# Editing a minibinder against an L,D-transpeptidase domain protein

The target was an L,D-transpeptidase catalytic domain-containing protein from Pseudomonadota: MIAATDKREGDGRSPAGRWPIRYVFYRPDRVAPPQTALKLVPLSPDDGWSDDPAAPDYNTHVKLPYVPSHEKLWRDDHVYDVIVVLGHNDDPPVPGMGSAIFFHLARPDYSGTEGCVAVAISDMLEFLREAQPGDEVEIR

The starting design was an 85-residue minibinder: MSFEEMMRILEREKRRIVREREREGYRVISIRMGVDKDGNLRLQMTFLSRTRSRRVMHFFHVMVDKDGNVEIQEFIFRSKRRRRQ

Backbone model:
């Protein structure tokens, strides 16, 4: 956990604070569209997320191929079968202050969850049923 | 330290968190436990506070490392939506 003003790209830490809920990605080949009032975006293999502080579209959804540094959202594991995008450093993005702060699914061993918030799918689906556009989440 | 010592620390933290959350009117809806590739213990718990006006979900992620350090991350969702009349 780190204060939002101290968060830096690549530090592996979750930014403390209150963040708007933006929208939701899901794997349409793996999960039924979640029941939710939030905007749903089905993932495809060409979906990425820019994490290159030098890119003009840093910390946004991008389509592949994409030359600057990025994260691929279509993964072989299941952690991105559902992704909730949080409004950290996105209005506007400040280069280097962090990107890709997601609320997503946990690995079975919970490894690699630093910098993001992860839960089991049943807990995620419960959250999605309750969340509304304009809602926020607090990271402590 | 030993796995048994790490587990004692994790269990103590789990009991403390559950007791405090139940005292505040939350109900535990999930508890999950794992060991990561570095040998750290991880515990994820989700609590639900059910009220007539608003729902609150409170997520905890607890890590205990091989040195006995404890890290706790909390993620809190408070629904702005009122329950139906």
């Amino acid at each position: 956990m780190i204060a939002a003003t101290d968060k830096r790209e690549g530090d592996g830490r979750s930014p403390a604070g209150r963040w708007p809920i933006r929208y939701v990605f899901y794997r349409p080949d793996r999960v039924a569209p979640p029941q939710t009032a939030l905007k749903l975006v089905p993932l495809s293999p060409d979906d990425g997320w820019s994490d290159d502080p030098a890119a003009p579209d840093y910390n946004t959804h991008v389509k592949l191929p994409y030359v600057p540094s990025h994260e691929k959202l279509w993964r072989d594991d299941h952690v991105y079968d559902v992704i909730v995008v949080l409004g950290h450093n996105d209005d506007p993005p400040v280069p280097g202050m962090g990107s890709a702060i997601f609320f997503h699914l946990a690995r079975p061993d919970y490894s690699g969850t630093e910098g993001c918030v992860a839960v089991a799918i049943s807990d995620m689906l419960e959250f999605l049923r309750e969340a509304q556009p304009g809602d926020e989440v607090e990271i402590r | 330290m030993s796995f048994e010592e790490m587990m004692r620390i994790l269990e103590r933290e789990k009991r403390r968190i559950v007791r405090e959350r139940e005292r505040e009117g939350y109900r535990v809806i999930s508890i999950r436990m794992g060991v990561d590739k570095d040998g750290n213990l991880r515990l994820q718990m989700t609590f639900l506070s059910r009220t007539r006006s608003r729902r609150v979900m409170h997520f905890f992620h607890v890590m205990v490392d091989k040195d006995g350090n404890v890290e706790i991350q909390e993620f809190i969702f408070r629904s702005k939506r009122r329950r139906r009349q």

All structures and binding effects described here were computed, and none was measured.

The binder met the target mainly through four β-strands. Its fourth strand paired with the target's last strand through backbone hydrogen bonds to E138 and R140. Binder M57, F59, F75 and F77 covered a hydrophobic surface that included target I21, F103, V117, V119, F127 and V137. The first two binder strands lay against the target loop around Y110 and reached D123 in a neighboring helix.

## 1. E74→L

The first mutant, E74→L in the binder's fourth strand, left predicted binding about the same. The glutamate had formed a salt bridge with target R140. Leucine gave that up but kept the packing and backbone hydrogen bonding to R140, while binder F59 gained contact with target F127. The charge pair appeared dispensable, and E74 stayed.

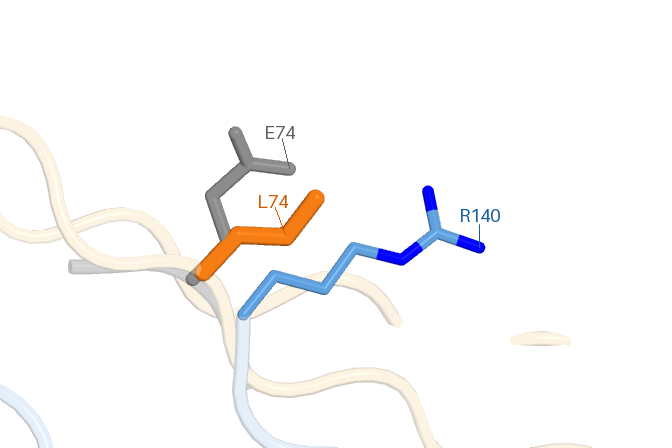
Binder E74→L beside target R140, with the old side chain in gray, the new one in orange and target residues in blue. Throughout, dashed lines are the polar contacts of just the one model drawn; the text counts only contacts that most of the models share.

## 2. R81→Y

R81→Y, in the loop after the fourth strand, was computed to be neutral. Arginine had rested against target Q132, whereas tyrosine found no lasting partner, and binder F75 lost its contact with target I139. Neither contact seemed to contribute much, and the edit was not kept.

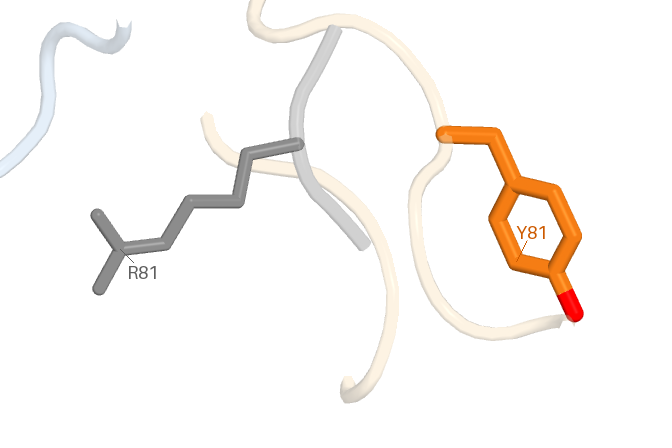
Binder R81→Y, with the old binder laid onto the new pose and no target residue near enough to draw.

## 3. R78→N

With R78→N in the fourth strand, the mutant was neither a better nor a poorer predicted binder. Arginine had placed a positive charge near target R140. Asparagine removed that potential repulsion but only grazed target E136, and binder K80 stopped packing against target D135. The starting design remained the best design so far.

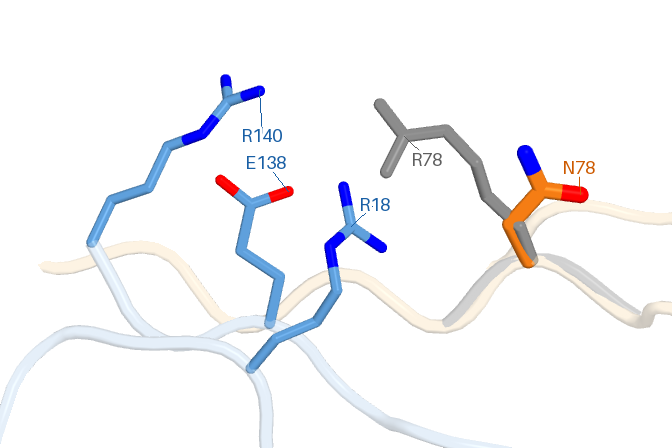
Binder R78→N with target R18, E138 and R140.

## 4. R32→I

Predicted stability hardly changed with R32→I in the first strand. Isoleucine packed against target Y110 and A120 just as arginine had, suggesting that nonpolar contact, which either side chain can supply, mattered more than charge. R32 was retained.

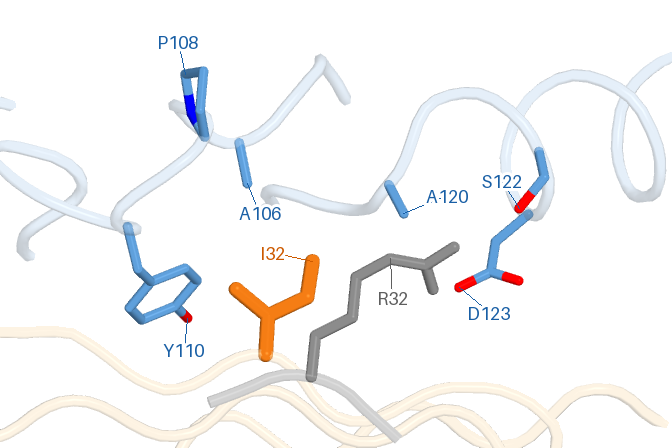
Binder R32→I among target residues including Y110, A120, S122 and D123.

## 5. I76→T

I76→T, in the fourth strand, was predicted to destabilize the complex. Threonine preserved the backbone hydrogen bonding to target E138 but lost isoleucine's packing against E138 and R140. Although charged, those residues have nonpolar stems, which the smaller, more polar threonine probably covered less well. Binder F75 gained contact with target V119, and binder R78 was no longer close to target R140, but neither change compensated. The edit was dropped.

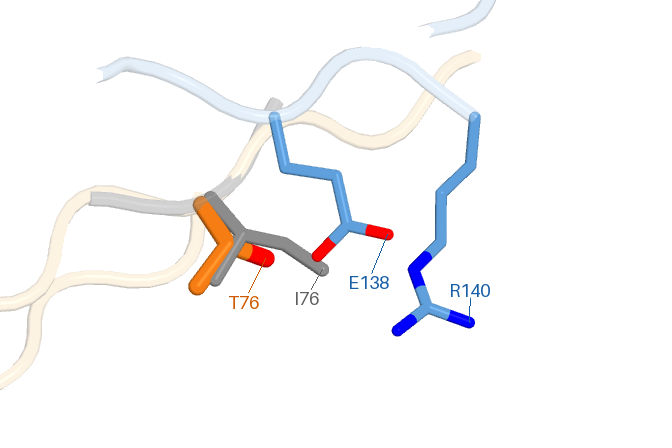
Binder I76→T opposite target E138 and R140.

## 6. R42→M

The second-strand edit R42→M made little computed difference. Arginine's salt bridge with target E114 became a simple packing contact. Elsewhere, binder H61 gained a hydrogen bond to the backbone of target A118, and binder F59 lost contact with target F103. These changes may have offset one another, and the mutant was not carried forward.

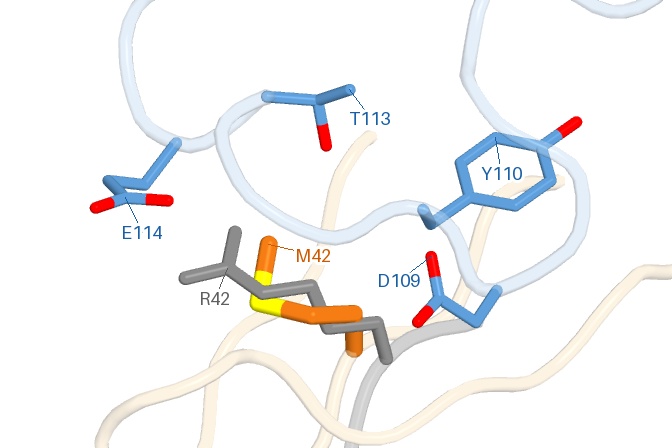
Binder R42→M near target D109, Y110, T113 and E114.

## 7. K80→R

K80→R, in the loop following the fourth strand, was predicted to leave stability essentially unchanged. Like lysine, arginine hydrogen-bonded to the backbone of target G134 and packed against D135, and it added a salt bridge with D135. Charge pairs at an interface's edge compete with water, which may explain the lack of benefit. K80 stayed.

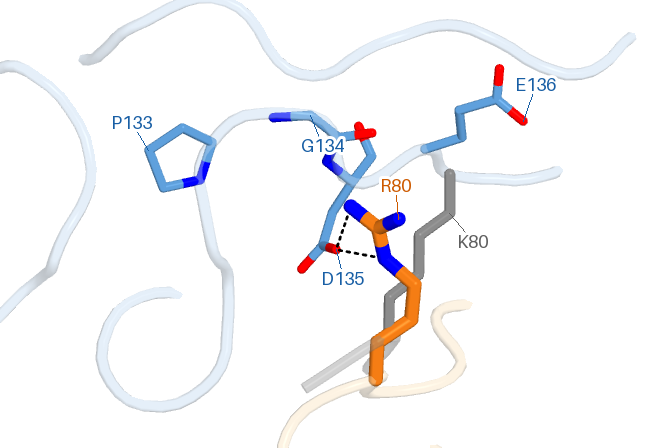
Binder K80→R beside target P133, G134, D135 and E136.

## 8. R42→N

The R42→N mutant was a better predicted binder. Instead of reaching to target E114 for a salt bridge, the short asparagine packed against target Y110 and S111. Binder H61 also gained a hydrogen bond to the backbone of target Y110. Methionine had removed the same salt bridge without benefit, so the likelier explanation was a closer fit of the small polar side chain to this loop. This mutant became the best design so far, and N42 was carried forward.

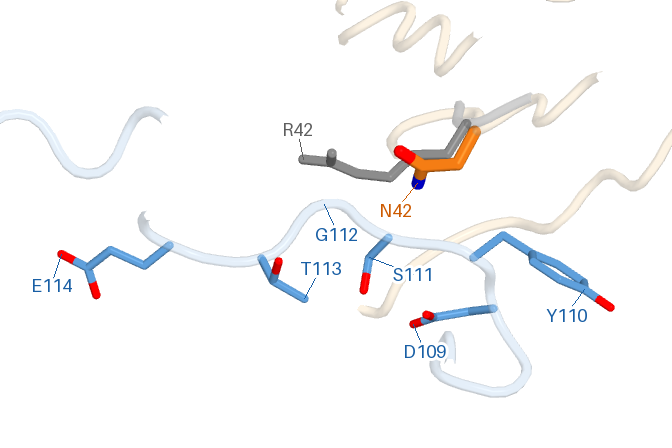
Binder R42→N against the target loop from D109 to E114.

## 9. E74→Q

Added to the N42 design, E74→Q was computed to be neutral. Glutamine, similar in shape to glutamate but uncharged, lost the salt bridge to target R140 while keeping the packing and backbone pairing. This agreed with the leucine result, and the edit was set aside.

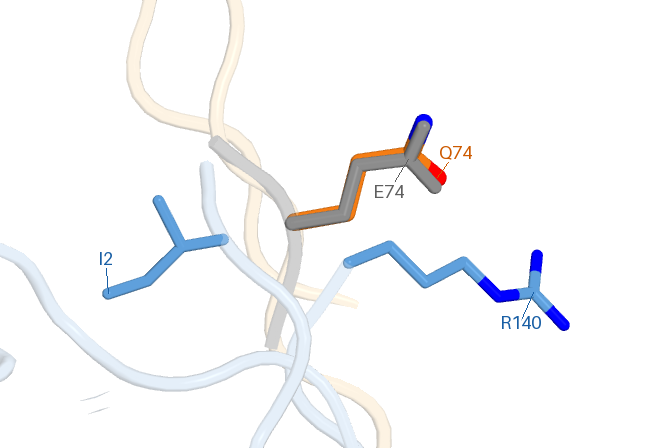
Binder E74→Q with target I2 and R140.

## 10. V35→Q

V35→Q, in the first strand, gave a predicted binder comparable to the best design so far. Both valine and glutamine merely brushed target D109, so the change in polarity had little to act on. V35 remained.

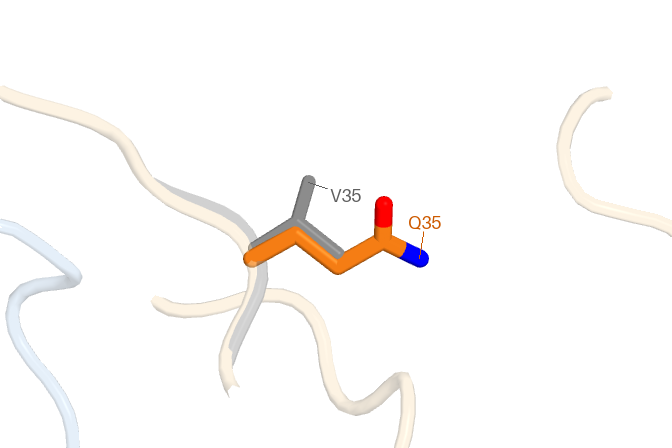
Binder V35→Q, with no target residue close enough to be shown.

## 11. R78→T

No clear computed change followed from R78→T. In the N42 design, arginine formed a salt bridge with target E138 but also sat near the positive target residues R18 and R140. Threonine shed both attraction and repulsion, making only glancing contact with target E136. As with asparagine, arginine seemed to offer little net advantage, though it stayed in place.

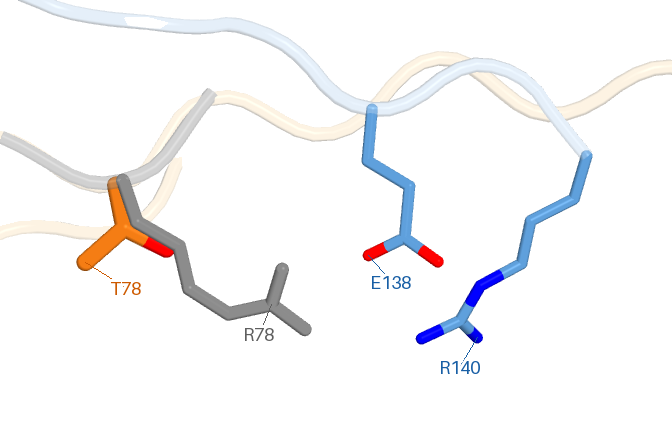
Binder R78→T near target E138 and R140.

## 12. F75→R

F75→R, in the fourth strand, was computed to be unfavorable. Phenylalanine had packed against target L86, F103, V117, V137 and I139, of which arginine retained only V117 and I139. Binder F77 also lost target V137, although binder F59 gained target F127. The likely cost was placing a charge, with no salt-bridge partner, among hydrophobic side chains. The mutant was discarded.

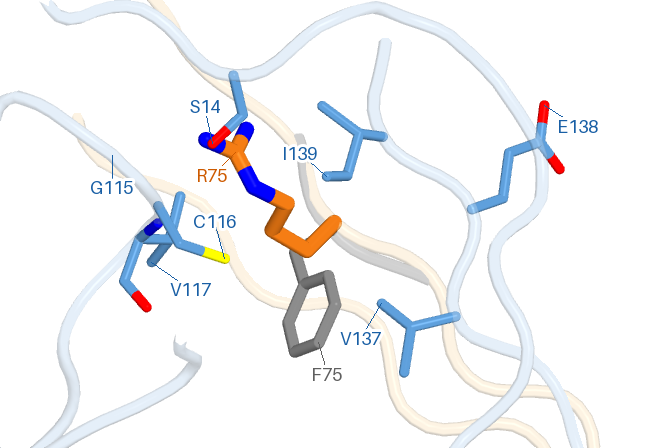
Binder F75→R among target residues including C116, V117, V137 and I139.

## 13. R32→Y

The R32→Y mutant was about level with the best design so far in predicted binding. Arginine now packed against target Y110 and hydrogen-bonded to S122. Tyrosine did both and also touched A120, while binder Q44 gained contact with target V119. The added contacts brought no clear gain, so R32 stayed at this apparently tolerant position.

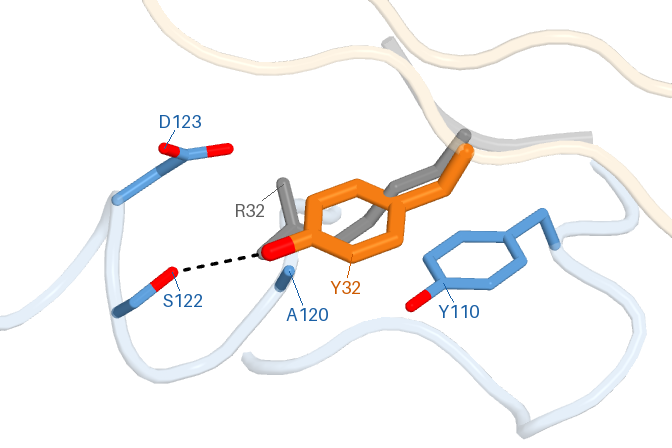
Binder R32→Y with target Y110, A120, S122 and D123.

## 14. G34→S

G34→S, in the first strand, produced a poorer predicted binder. Glycine had made only faint contact with target D109 and Y110. Serine packed against D109 and hydrogen-bonded to its backbone, but binder N42 lost contact with target S111. Even this small side chain may have disturbed the loop's fit against the binder, outweighing the new hydrogen bond. Glycine was retained.

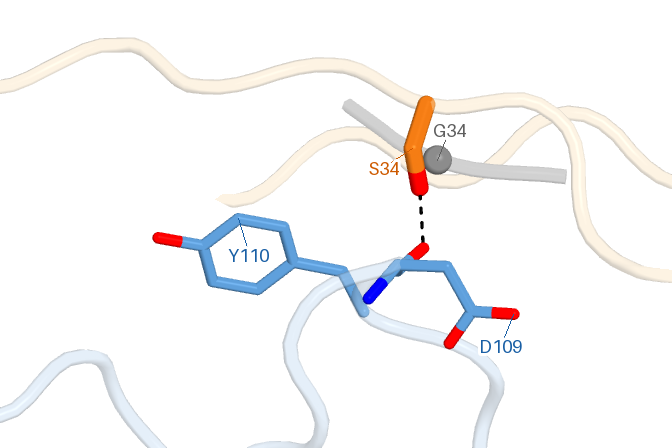
Binder G34→S next to target D109 and Y110.

## 15. F75→M

F75→M was predicted to stabilize the complex. Methionine kept phenylalanine's contacts with target F103, V117 and V137, gave up L86 and I139, and added C116. Around it, binder Q44 gained packing against target V117 and V119, and binder F59 against V117. There were losses too: binder D36 left target S111, binder F77 left target V137, and binder Q44 lost its hydrogen bond to the backbone of target A118.

Methionine is flexible like arginine but nonpolar like phenylalanine, a combination that plausibly suited the hydrophobic surface while letting its neighbors settle closer. This mutant, carrying N42 and M75, became the best design so far.

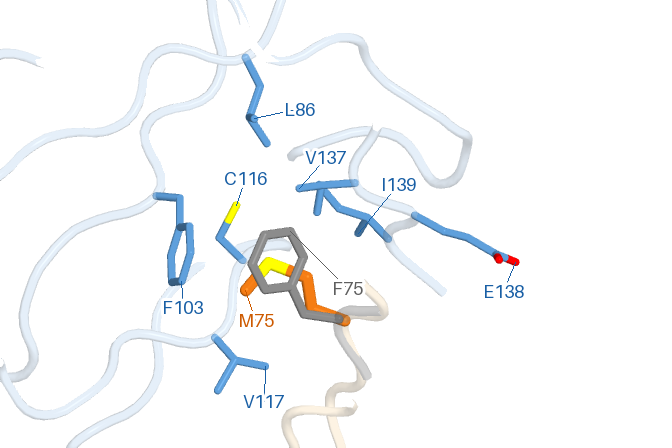
Binder F75→M among target residues including F103, C116, V117 and V137.

## 16. E74→Q

With M75 now adjacent, E74→Q again had no appreciable predicted effect. Glutamine maintained the backbone pairing and packing with target R140 and lost only the salt bridge. The edit was not adopted.

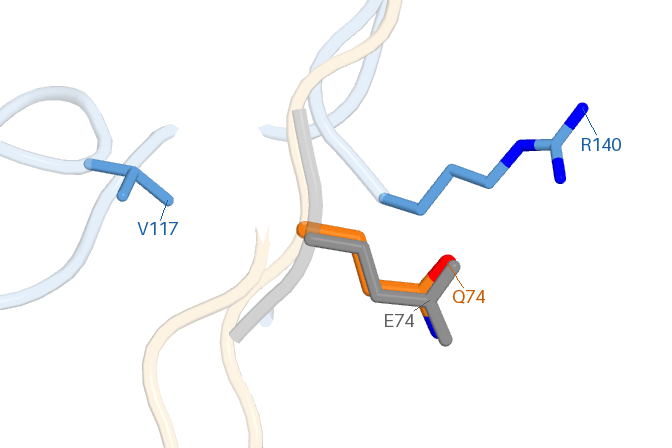
Binder E74→Q with target V117 and R140.

## The final design and what the target favors

The best design overall combined R42→N and F75→M. It was a far better predicted binder than the start, with a confidently modelled interface.

Its sequence was: MSFEEMMRILEREKRRIVREREREGYRVISIRMGVDKDGNLNLQMTFLSRTRSRRVMHFFHVMVDKDGNVEIQEMIFRSKRRRRQ

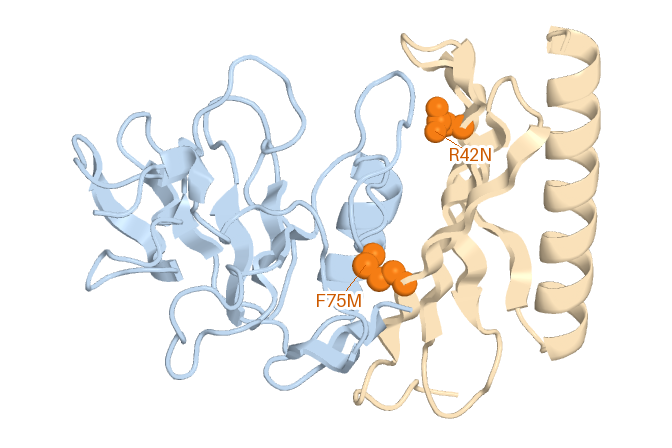
The final complex, with the target in pale blue, the binder in pale orange and the side chains that differ from the start as orange spheres.

The predictions favored a nonpolar center supported by strand pairing. At binder position 75, facing target F103, C116, V117 and V137, flexible methionine did better than phenylalanine, and arginine did worse. Binder positions 74 and 76 paired with the backbone of target R140 and E138, and at 76 the predictions preferred isoleucine, which also covered those side chains. Binder M57, F59 and F77 extended the hydrophobic contact, while binder S30 and T46 hydrogen-bonded to target D123 and binder R55 paired with target E126 and E130. These last six binder positions were never edited, so their importance was untested.

At the target's Y110 loop, the predictions favored compact residues: asparagine at binder position 42 and glycine at 34. Binder positions 32, 35, 74, 78, 80 and 81 tolerated the edits tried, and adding or removing salt bridges there made little computed difference. The changes to avoid, by these predictions, were a charge at position 75, a smaller polar residue at 76 and an added side chain at 34.